# Editing a helical minibinder against a Streptomycetaceae phosphatase-domain protein

The starting design was an 81-residue minibinder that rested its first, second and fourth helices against a tyrosine-specific protein phosphatase domain-containing protein from Streptomycetaceae.

Target sequence: MGAELRLDAHPVTSWLLLGAAPDSTRAVDELLGLGVTHVLDCRTPRPMPPPAAICSGLVWCSAPTEDDGASRGTDWYSACLAFAERAAREENARLYVHCAAGVNRSPAAAYTILRSRGWTASAARSRILACRAQARPRYFEDAEQCLVELGLVEQERA

Starting binder sequence: DFLAKRLAKILGFKDPEKNKEKPGEIYKKLEKAAEKGDLEGEEKALKELLKKAEKSKNPKAKEVKKQIKIRLKEIKKQMKQ

Structure prediction before any mutation:
Amino acid sequence: MGAELRLDAHPVTSWLLLGAAPDSTRAVDELLGLGVTHVLDCRTPRPMPPPAAICSGLVWCSAPTEDDGASRGTDWYSACLAFAERAAREENARLYVHCAAGVNRSPAAAYTILRSRGWTASAARSRILACRAQARPRYFEDAEQCLVELGLVEQERA
Amino acid sequence: DFLAKRLAKILGFKDPEKNKEKPGEIYKKLEKAAEKGDLEGEEKALKELLKKAEKSKNPKAKEVKKQIKIRLKEIKKQMKQ
Repeated sequence: MGAELRLDAHPVTSWLLLGAAPDSTRAVDELLGLGVTHVLDCRTPRPMPPPAAICSGLVWCSAPTEDDGASRGTDWYSACLAFAERAAREENARLYVHCAAGVNRSPAAAYTILRSRGWTASAARSRILACRAQARPRYFEDAEQCLVELGLVEQERA
Repeated sequence: DFLAKRLAKILGFKDPEKNKEKPGEIYKKLEKAAEKGDLEGEEKALKELLKKAEKSKNPKAKEVKKQIKIRLKEIKKQMKQ
């Protein structure tokens, strides 16, 4: 059961990983083997986790959003940041951020989280795109604008 | 296999009552029931794991309890269809 569905994930930092949905027992085993403790699931509609995830002890948060090209809105980015902050309060926390394919939505969440931790826009962008070839910056400008509106980052000069 | 061992650590290896299944054995039954779409088997296994989680002093049991309760609620919803 699920032995052939490997985890499709890449480390971005020592505490942050980015990837596709961990929809098999094997993928969840791999997350646990990587020391992941917290999972941020950006899919919509939120699917119910498989038995492996239910029994894993992973802290699981749903922050659903559409992959429709539109702005996510400040509320969505705030929800991602609130969970990341909650994870950071835990000793040895490692956060896995995912959507279905790990291409558009979860890279935006990862970008937002890195920016909130003091990374420059260019450093966050470069790290994510280098660490995960499938990742695309589709929502990075949206994330940046929302973070500026929230007062969490300064707008960088063009 | 790794998950069964992890769950046993979270929920406890020792059960003083004879004839009680260990958490890893119950997890394997849960996995098989879920593979077959056997909602009644899944519910039964989850309820047994929940009892062990409620007795566990491992801090991670809190999250396991939470997720089991969510899944049990979903199973009840599906069975009413």

Binder Leu3, Leu7, Tyr27, Leu30, Gln67 and Arg71 surrounded a short, largely nonpolar target helix running from Pro51 to Ser56. Binder Phe2, Arg6 and Glu31 met a second target helix at Asp29, Leu32 and Thr25, respectively.

All structures were models, and computation alone decided whether an edit strengthened, weakened or maintained binding. Each design was made from, and compared with, the best binder so far, called the template.

## Phenylalanine 2 to histidine, glutamine 67 to asparagine

Together, these edits were predicted to be neutral, and the template was unchanged. In the first helix, His2 only grazed target Asp29, where phenylalanine had packed. In the fourth, Asn67 kept contact with target Ile54 and added a hydrogen bond to the Leu58 backbone. Loss and gain may have cancelled.

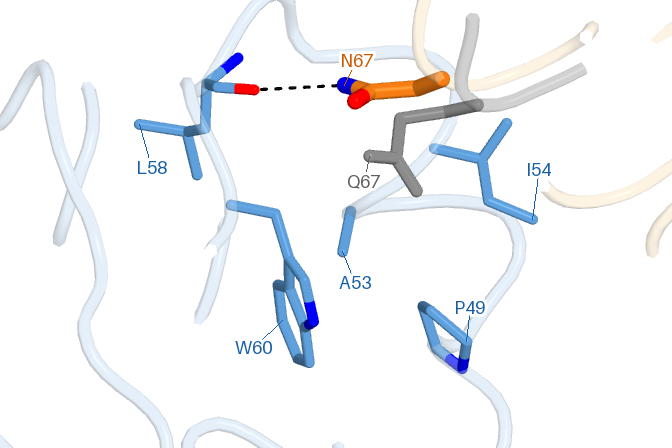
Glutamine 67 to asparagine, with the old side chain gray, the new one orange, and target residues including Ile54 and Leu58 blue. Only one of the repeated predictions is pictured each time, with dashes for its possible hydrogen bonds; the text counts only contacts that most of the models share.

## Isoleucine 68 to leucine

This fourth-helix edit was predicted to be harmless but was not adopted. Leucine packed against target Ile54, which isoleucine had scarcely reached, while binder Glu63 lost contact with target Gly57.

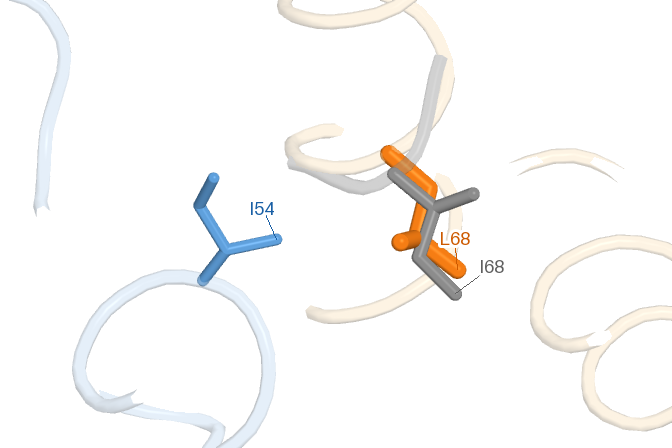
Isoleucine 68 to leucine, beside target Ile54.

## Phenylalanine 2 to histidine, glutamate 31 to alanine, arginine 71 to methionine

The combination was predicted to be deleterious and gave no reliable pose. The original residues had packed against target Asp29, hydrogen-bonded to Thr25 and packed against Ile54, respectively. Alanine cannot make that side-chain bond, but no single edit could be blamed.

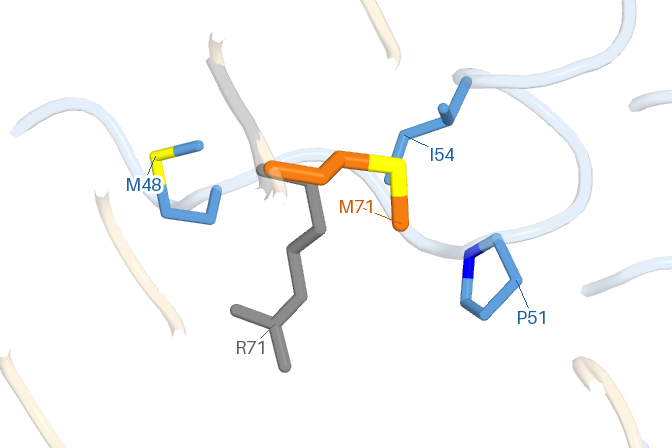
Arginine 71 to methionine, with the variant laid onto the earlier pose near target Met48, Pro51 and Ile54.

## Leucine 30 to phenylalanine, lysine 60 to arginine

This pair was predicted to be strongly beneficial and became the template. In the second helix, Leu30 had packed only on target Pro51, whereas Phe30 also covered Ile54 and Cys55, a nonpolar surface suited to a broad ring. In the fourth helix, Lys60 had brushed target Gly57, whereas Arg60 formed a salt bridge with target Glu90. Either edit could have contributed.

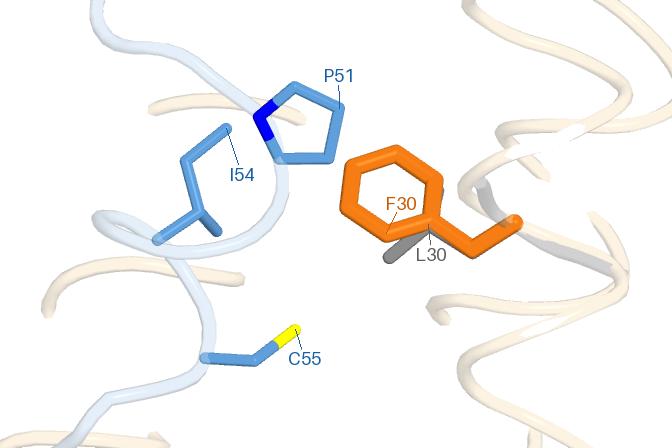
Leucine 30 to phenylalanine, with target Pro51, Ile54 and Cys55.

## Tyrosine 27 to phenylalanine

Removing this second-helix hydroxyl was predicted to be helpful, and the edit was carried forward. The ring still packed on target Pro51, Ala52 and Cys55, but hydrogen bonds to Thr25 and the Ala52 backbone disappeared. Those bonds may not have repaid the cost of taking the hydroxyl out of water.

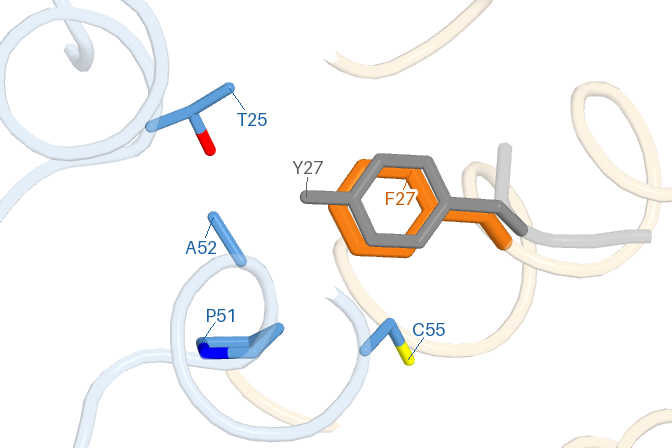
Tyrosine 27 to phenylalanine, with target Thr25, Pro51, Ala52 and Cys55.

## Glutamate 63 to glutamine

Replacing this fourth-helix acid with an amide was predicted to be harmful. Both side chains packed against target Gly57 and Val59, so the contacts did not explain the decline.

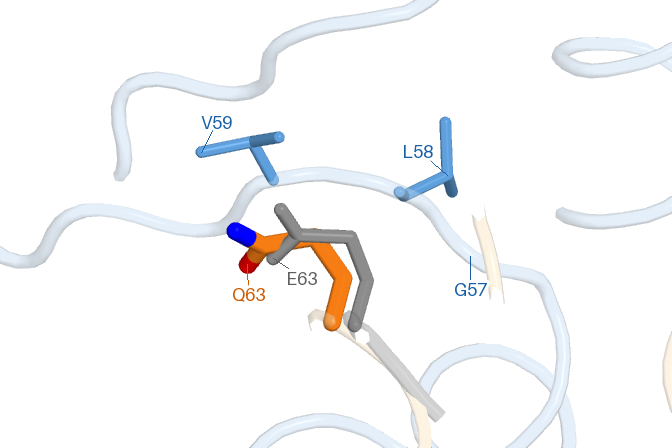
Glutamate 63 to glutamine, beside target Gly57, Leu58 and Val59.

## Glutamate 31 to aspartate

Shortening this second-helix side chain was predicted to be severely deleterious, and no dependable pose emerged. Glutamate had hydrogen-bonded to target Thr25. Aspartate retains the charge but places it differently and favors helices less, either of which may have mattered.

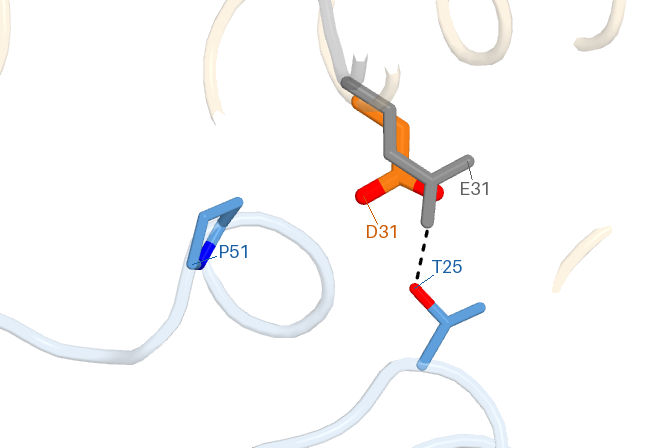
Glutamate 31 to aspartate, near target Thr25 and Pro51.

## Phenylalanine 2 to valine, proline 16 to glycine, glutamate 63 to glutamine

These edits were predicted to be harmful as a set. Val2 still packed on target Asp29 but lost the backbone hydrogen bond to it and the contact with Gly33. Loop position 16 had no lasting target contact before or after, although glycine could have loosened the loop. Gln63 kept glutamate's contacts.

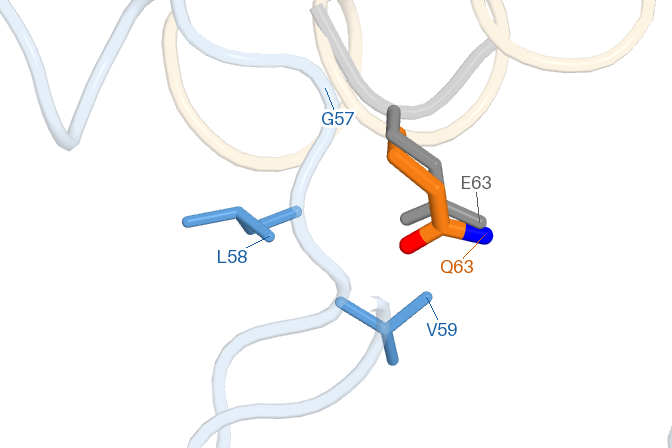
Glutamate 63 to glutamine, with target Gly57, Leu58 and Val59.

## Aspartate 1 to serine, glutamate 31 to aspartate, glutamate 63 to glutamine

This design was predicted to be very harmful to binding. Ser1, at the binder's tip, lost a backbone hydrogen bond to target Asp29, and Gln63 left target Gly57 and Val59. Asp31 did bond to target Thr25, including its backbone, but binder Phe30 came off target Ile54 and Cys55. Keeping that polar link with a shorter side chain may have displaced the central packing.

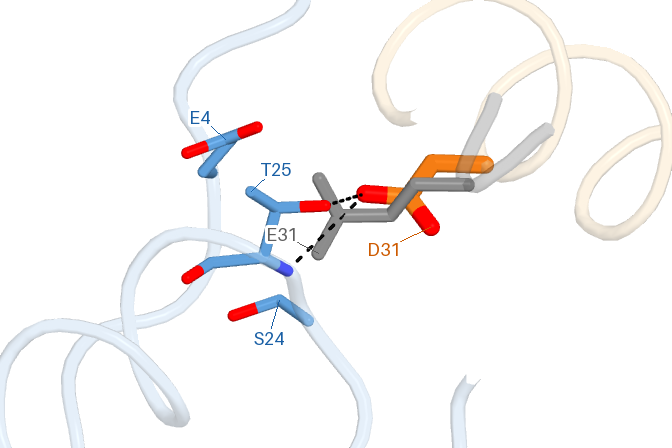
Glutamate 31 to aspartate, with the old binder laid onto the new pose near target Glu4, Ser24 and Thr25.

## Leucine 3 to alanine, phenylalanine 30 to tyrosine, leucine 49 to phenylalanine

The prediction for these edits was strongly deleterious, with no trustworthy pose. Ala3 removed a first-helix side chain that had packed on target Leu32 and Ala52. Tyr30 added a hydroxyl to the ring covering target Pro51, Ile54 and Cys55. Phe49 enlarged a third-helix residue that had only skimmed target Cys55. Their effects could not be separated.

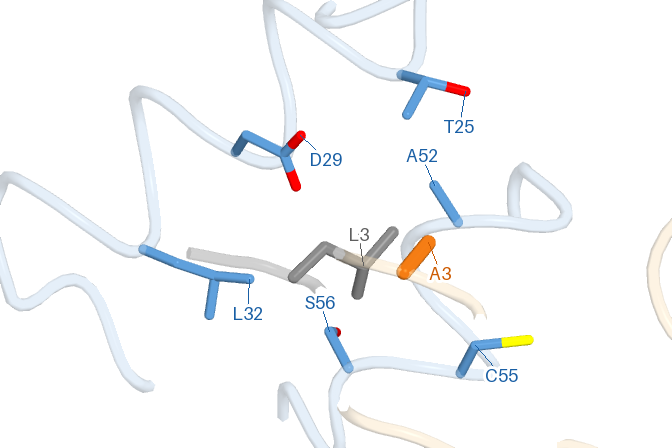
Leucine 3 to alanine, with target residues including Asp29, Leu32 and Ala52.

## Arginine 6 to leucine

Leucine at this first-helix position was predicted to be highly deleterious. It preserved packing on target Leu32 but lost arginine's hydrogen bond to that residue's backbone. The site appeared to need a polar, positively charged tip as well as a nonpolar stem.

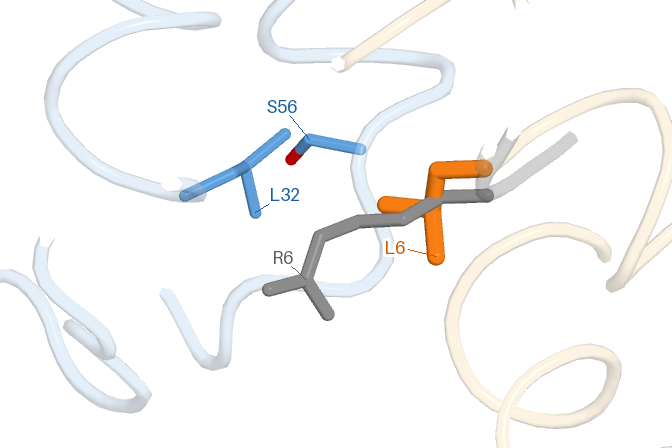
Arginine 6 to leucine, with target Leu32 and Ser56.

## Phenylalanine 30 to leucine, isoleucine 68 to leucine

The paired leucines were predicted to be markedly harmful. Leu30 retained target Pro51 but gave up Ile54 and Cys55, while Leu68 gained packing on Ile54. Since Leu68 alone had been neutral in an earlier template, the missing ring was the likelier cause.

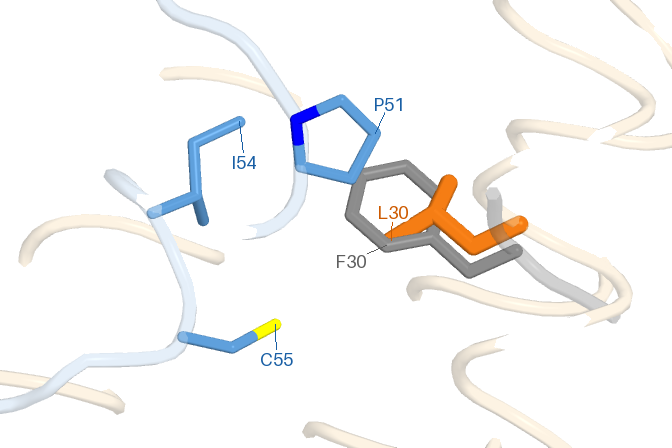
Phenylalanine 30 to leucine, with target Pro51, Ile54 and Cys55.

## Phenylalanine 30 to glutamate, glutamate 63 to histidine

A strongly deleterious effect was predicted, and the binder adopted a different pose. Glu30 left the nonpolar patch for a salt bridge with target Arg127. His63 moved from target Gly57 and Val59 to Leu129, Ala130 and Ala133. The cost of burying a charge at the original site may have driven the move.

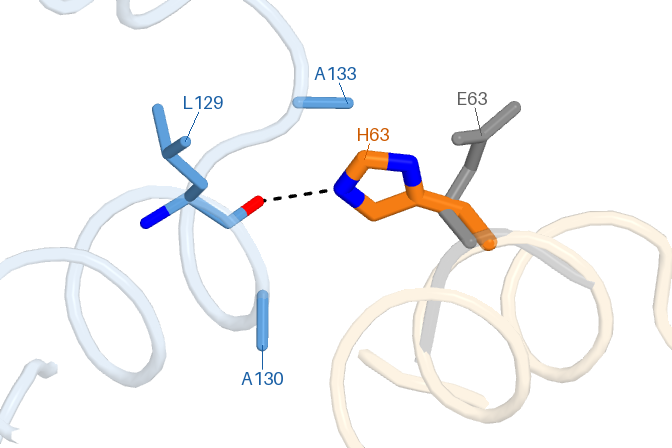
Glutamate 63 to histidine, with the old binder laid onto the new pose near target Leu129, Ala130 and Ala133.

## Leucine 7 to arginine

This first-helix edit was predicted to be deleterious. Arginine kept leucine's packing on target Cys55 and added hydrogen bonds to the backbones of target Pro51, Ala52 and Ile54. However, binder Phe27 lost target Pro51 and Ala52, suggesting that the charged group intruded on more valuable nonpolar packing.

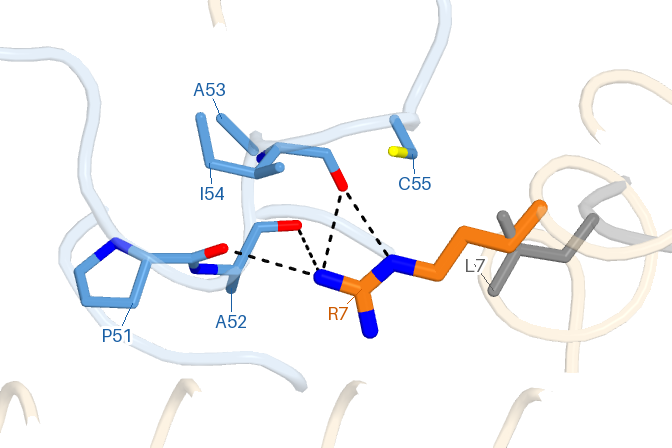
Leucine 7 to arginine, with target Pro51 through Cys55.

## Leucine 49 to methionine

Methionine here was predicted to be very harmful and left the pose uncertain. Leu49 had made only glancing contact with target Cys55, too little to explain the result. It may instead have supported the binder's fold.

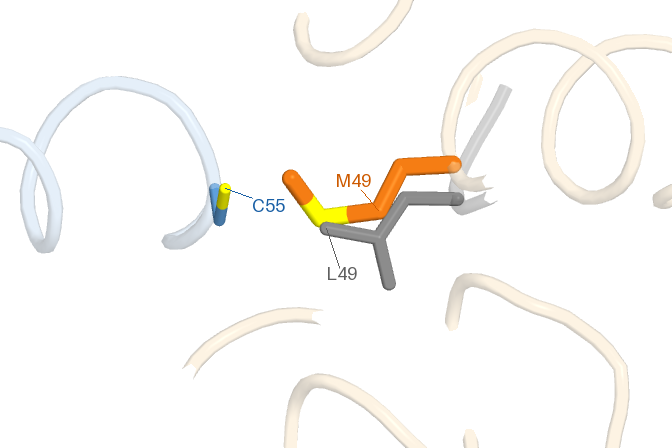
Leucine 49 to methionine, near target Cys55.

## Phenylalanine 30 to leucine, glutamate 31 to alanine

These neighboring edits were predicted to be harmful. Leu30 again lost target Ile54 and Cys55, and Ala31 traded the hydrogen bond with target Thr25 for a faint contact with Pro51. The decline was smaller than with Asp31, so losing that bond seemed insufficient to explain aspartate's effect.

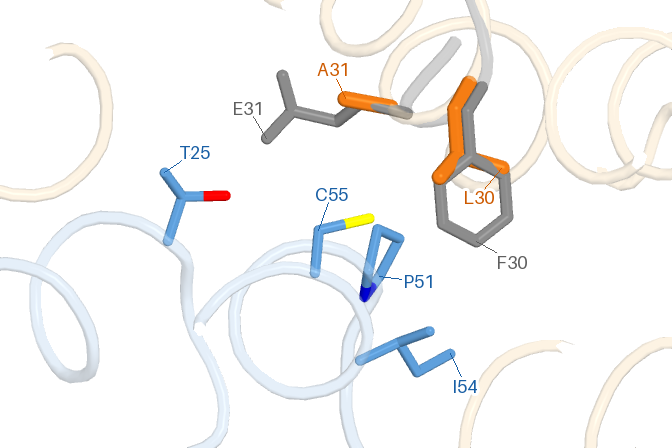
Phenylalanine 30 to leucine and glutamate 31 to alanine, with target Thr25, Pro51, Ile54 and Cys55.

## Phenylalanine 2 to valine, glutamate 63 to glutamine, glutamine 67 to asparagine

This combination was predicted to be beneficial and became the template. Val2 withdrew from target Gly33 and only brushed Asp29, while Gln63 stayed on target Gly57 and Val59. Asn67 kept its packing on target Ile54 and hydrogen-bonded to the backbones of Ile54 and Leu58. Elsewhere, binder Arg6 gained a salt bridge with target Asp29, and binder Phe30 reached target Met48.

Val2 and Gln63 had been predicted to be harmful alongside Gly16, which suggested a role for Asn67's short amide. However, Asn67 was never tested alone and had been neutral with His2.

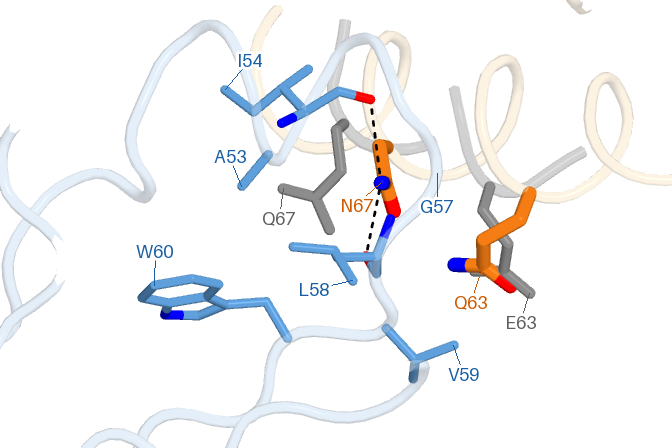
Glutamate 63 to glutamine and glutamine 67 to asparagine, with target residues including Ile54, Gly57, Leu58 and Val59.

## The final design and the target's preferences

The best design carried Val2, Phe27, Phe30, Arg60, Gln63 and Asn67. It was predicted to bind far better than the starting design, with a confidently modelled interface.

Final binder sequence: DVLAKRLAKILGFKDPEKNKEKPGEIFKKFEKAAEKGDLEGEEKALKELLKKAEKSKNPRAKQVKKNIKIRLKEIKKQMKQ

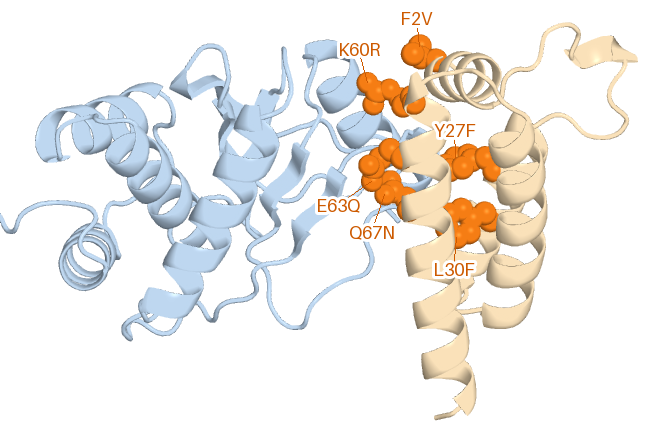
The final complex, with the target pale blue, the binder pale orange and side chains that differ from the start as orange spheres.

The predictions favored nonpolar coverage of target Pro51, Ala52, Ile54 and Cys55, supplied by phenylalanines at binder positions 27 and 30 and leucines at 3 and 7. Around this center, they favored binder Arg6 beside target Asp29 and Leu32, and binder Glu31 facing target Thr25. Binder Asn67 supplied bonds to the target backbone, and binder Arg71 packed on target Met48 and Ile54. Support for Val2, Arg60, Gln63 and Asn67 came only from combinations, and Arg60's salt bridge was not among the final contacts.

The predictions disfavored a hydroxyl at binder position 27, arginine at 7, leucine at 6, aspartate at 31, methionine at 49 and, as a lone edit, glutamine at 63. Every design that replaced Phe30 also fared worse, though each carried other edits. Overall, the models favored keeping the center nonpolar and placing hydrogen bonds and charges at its rim.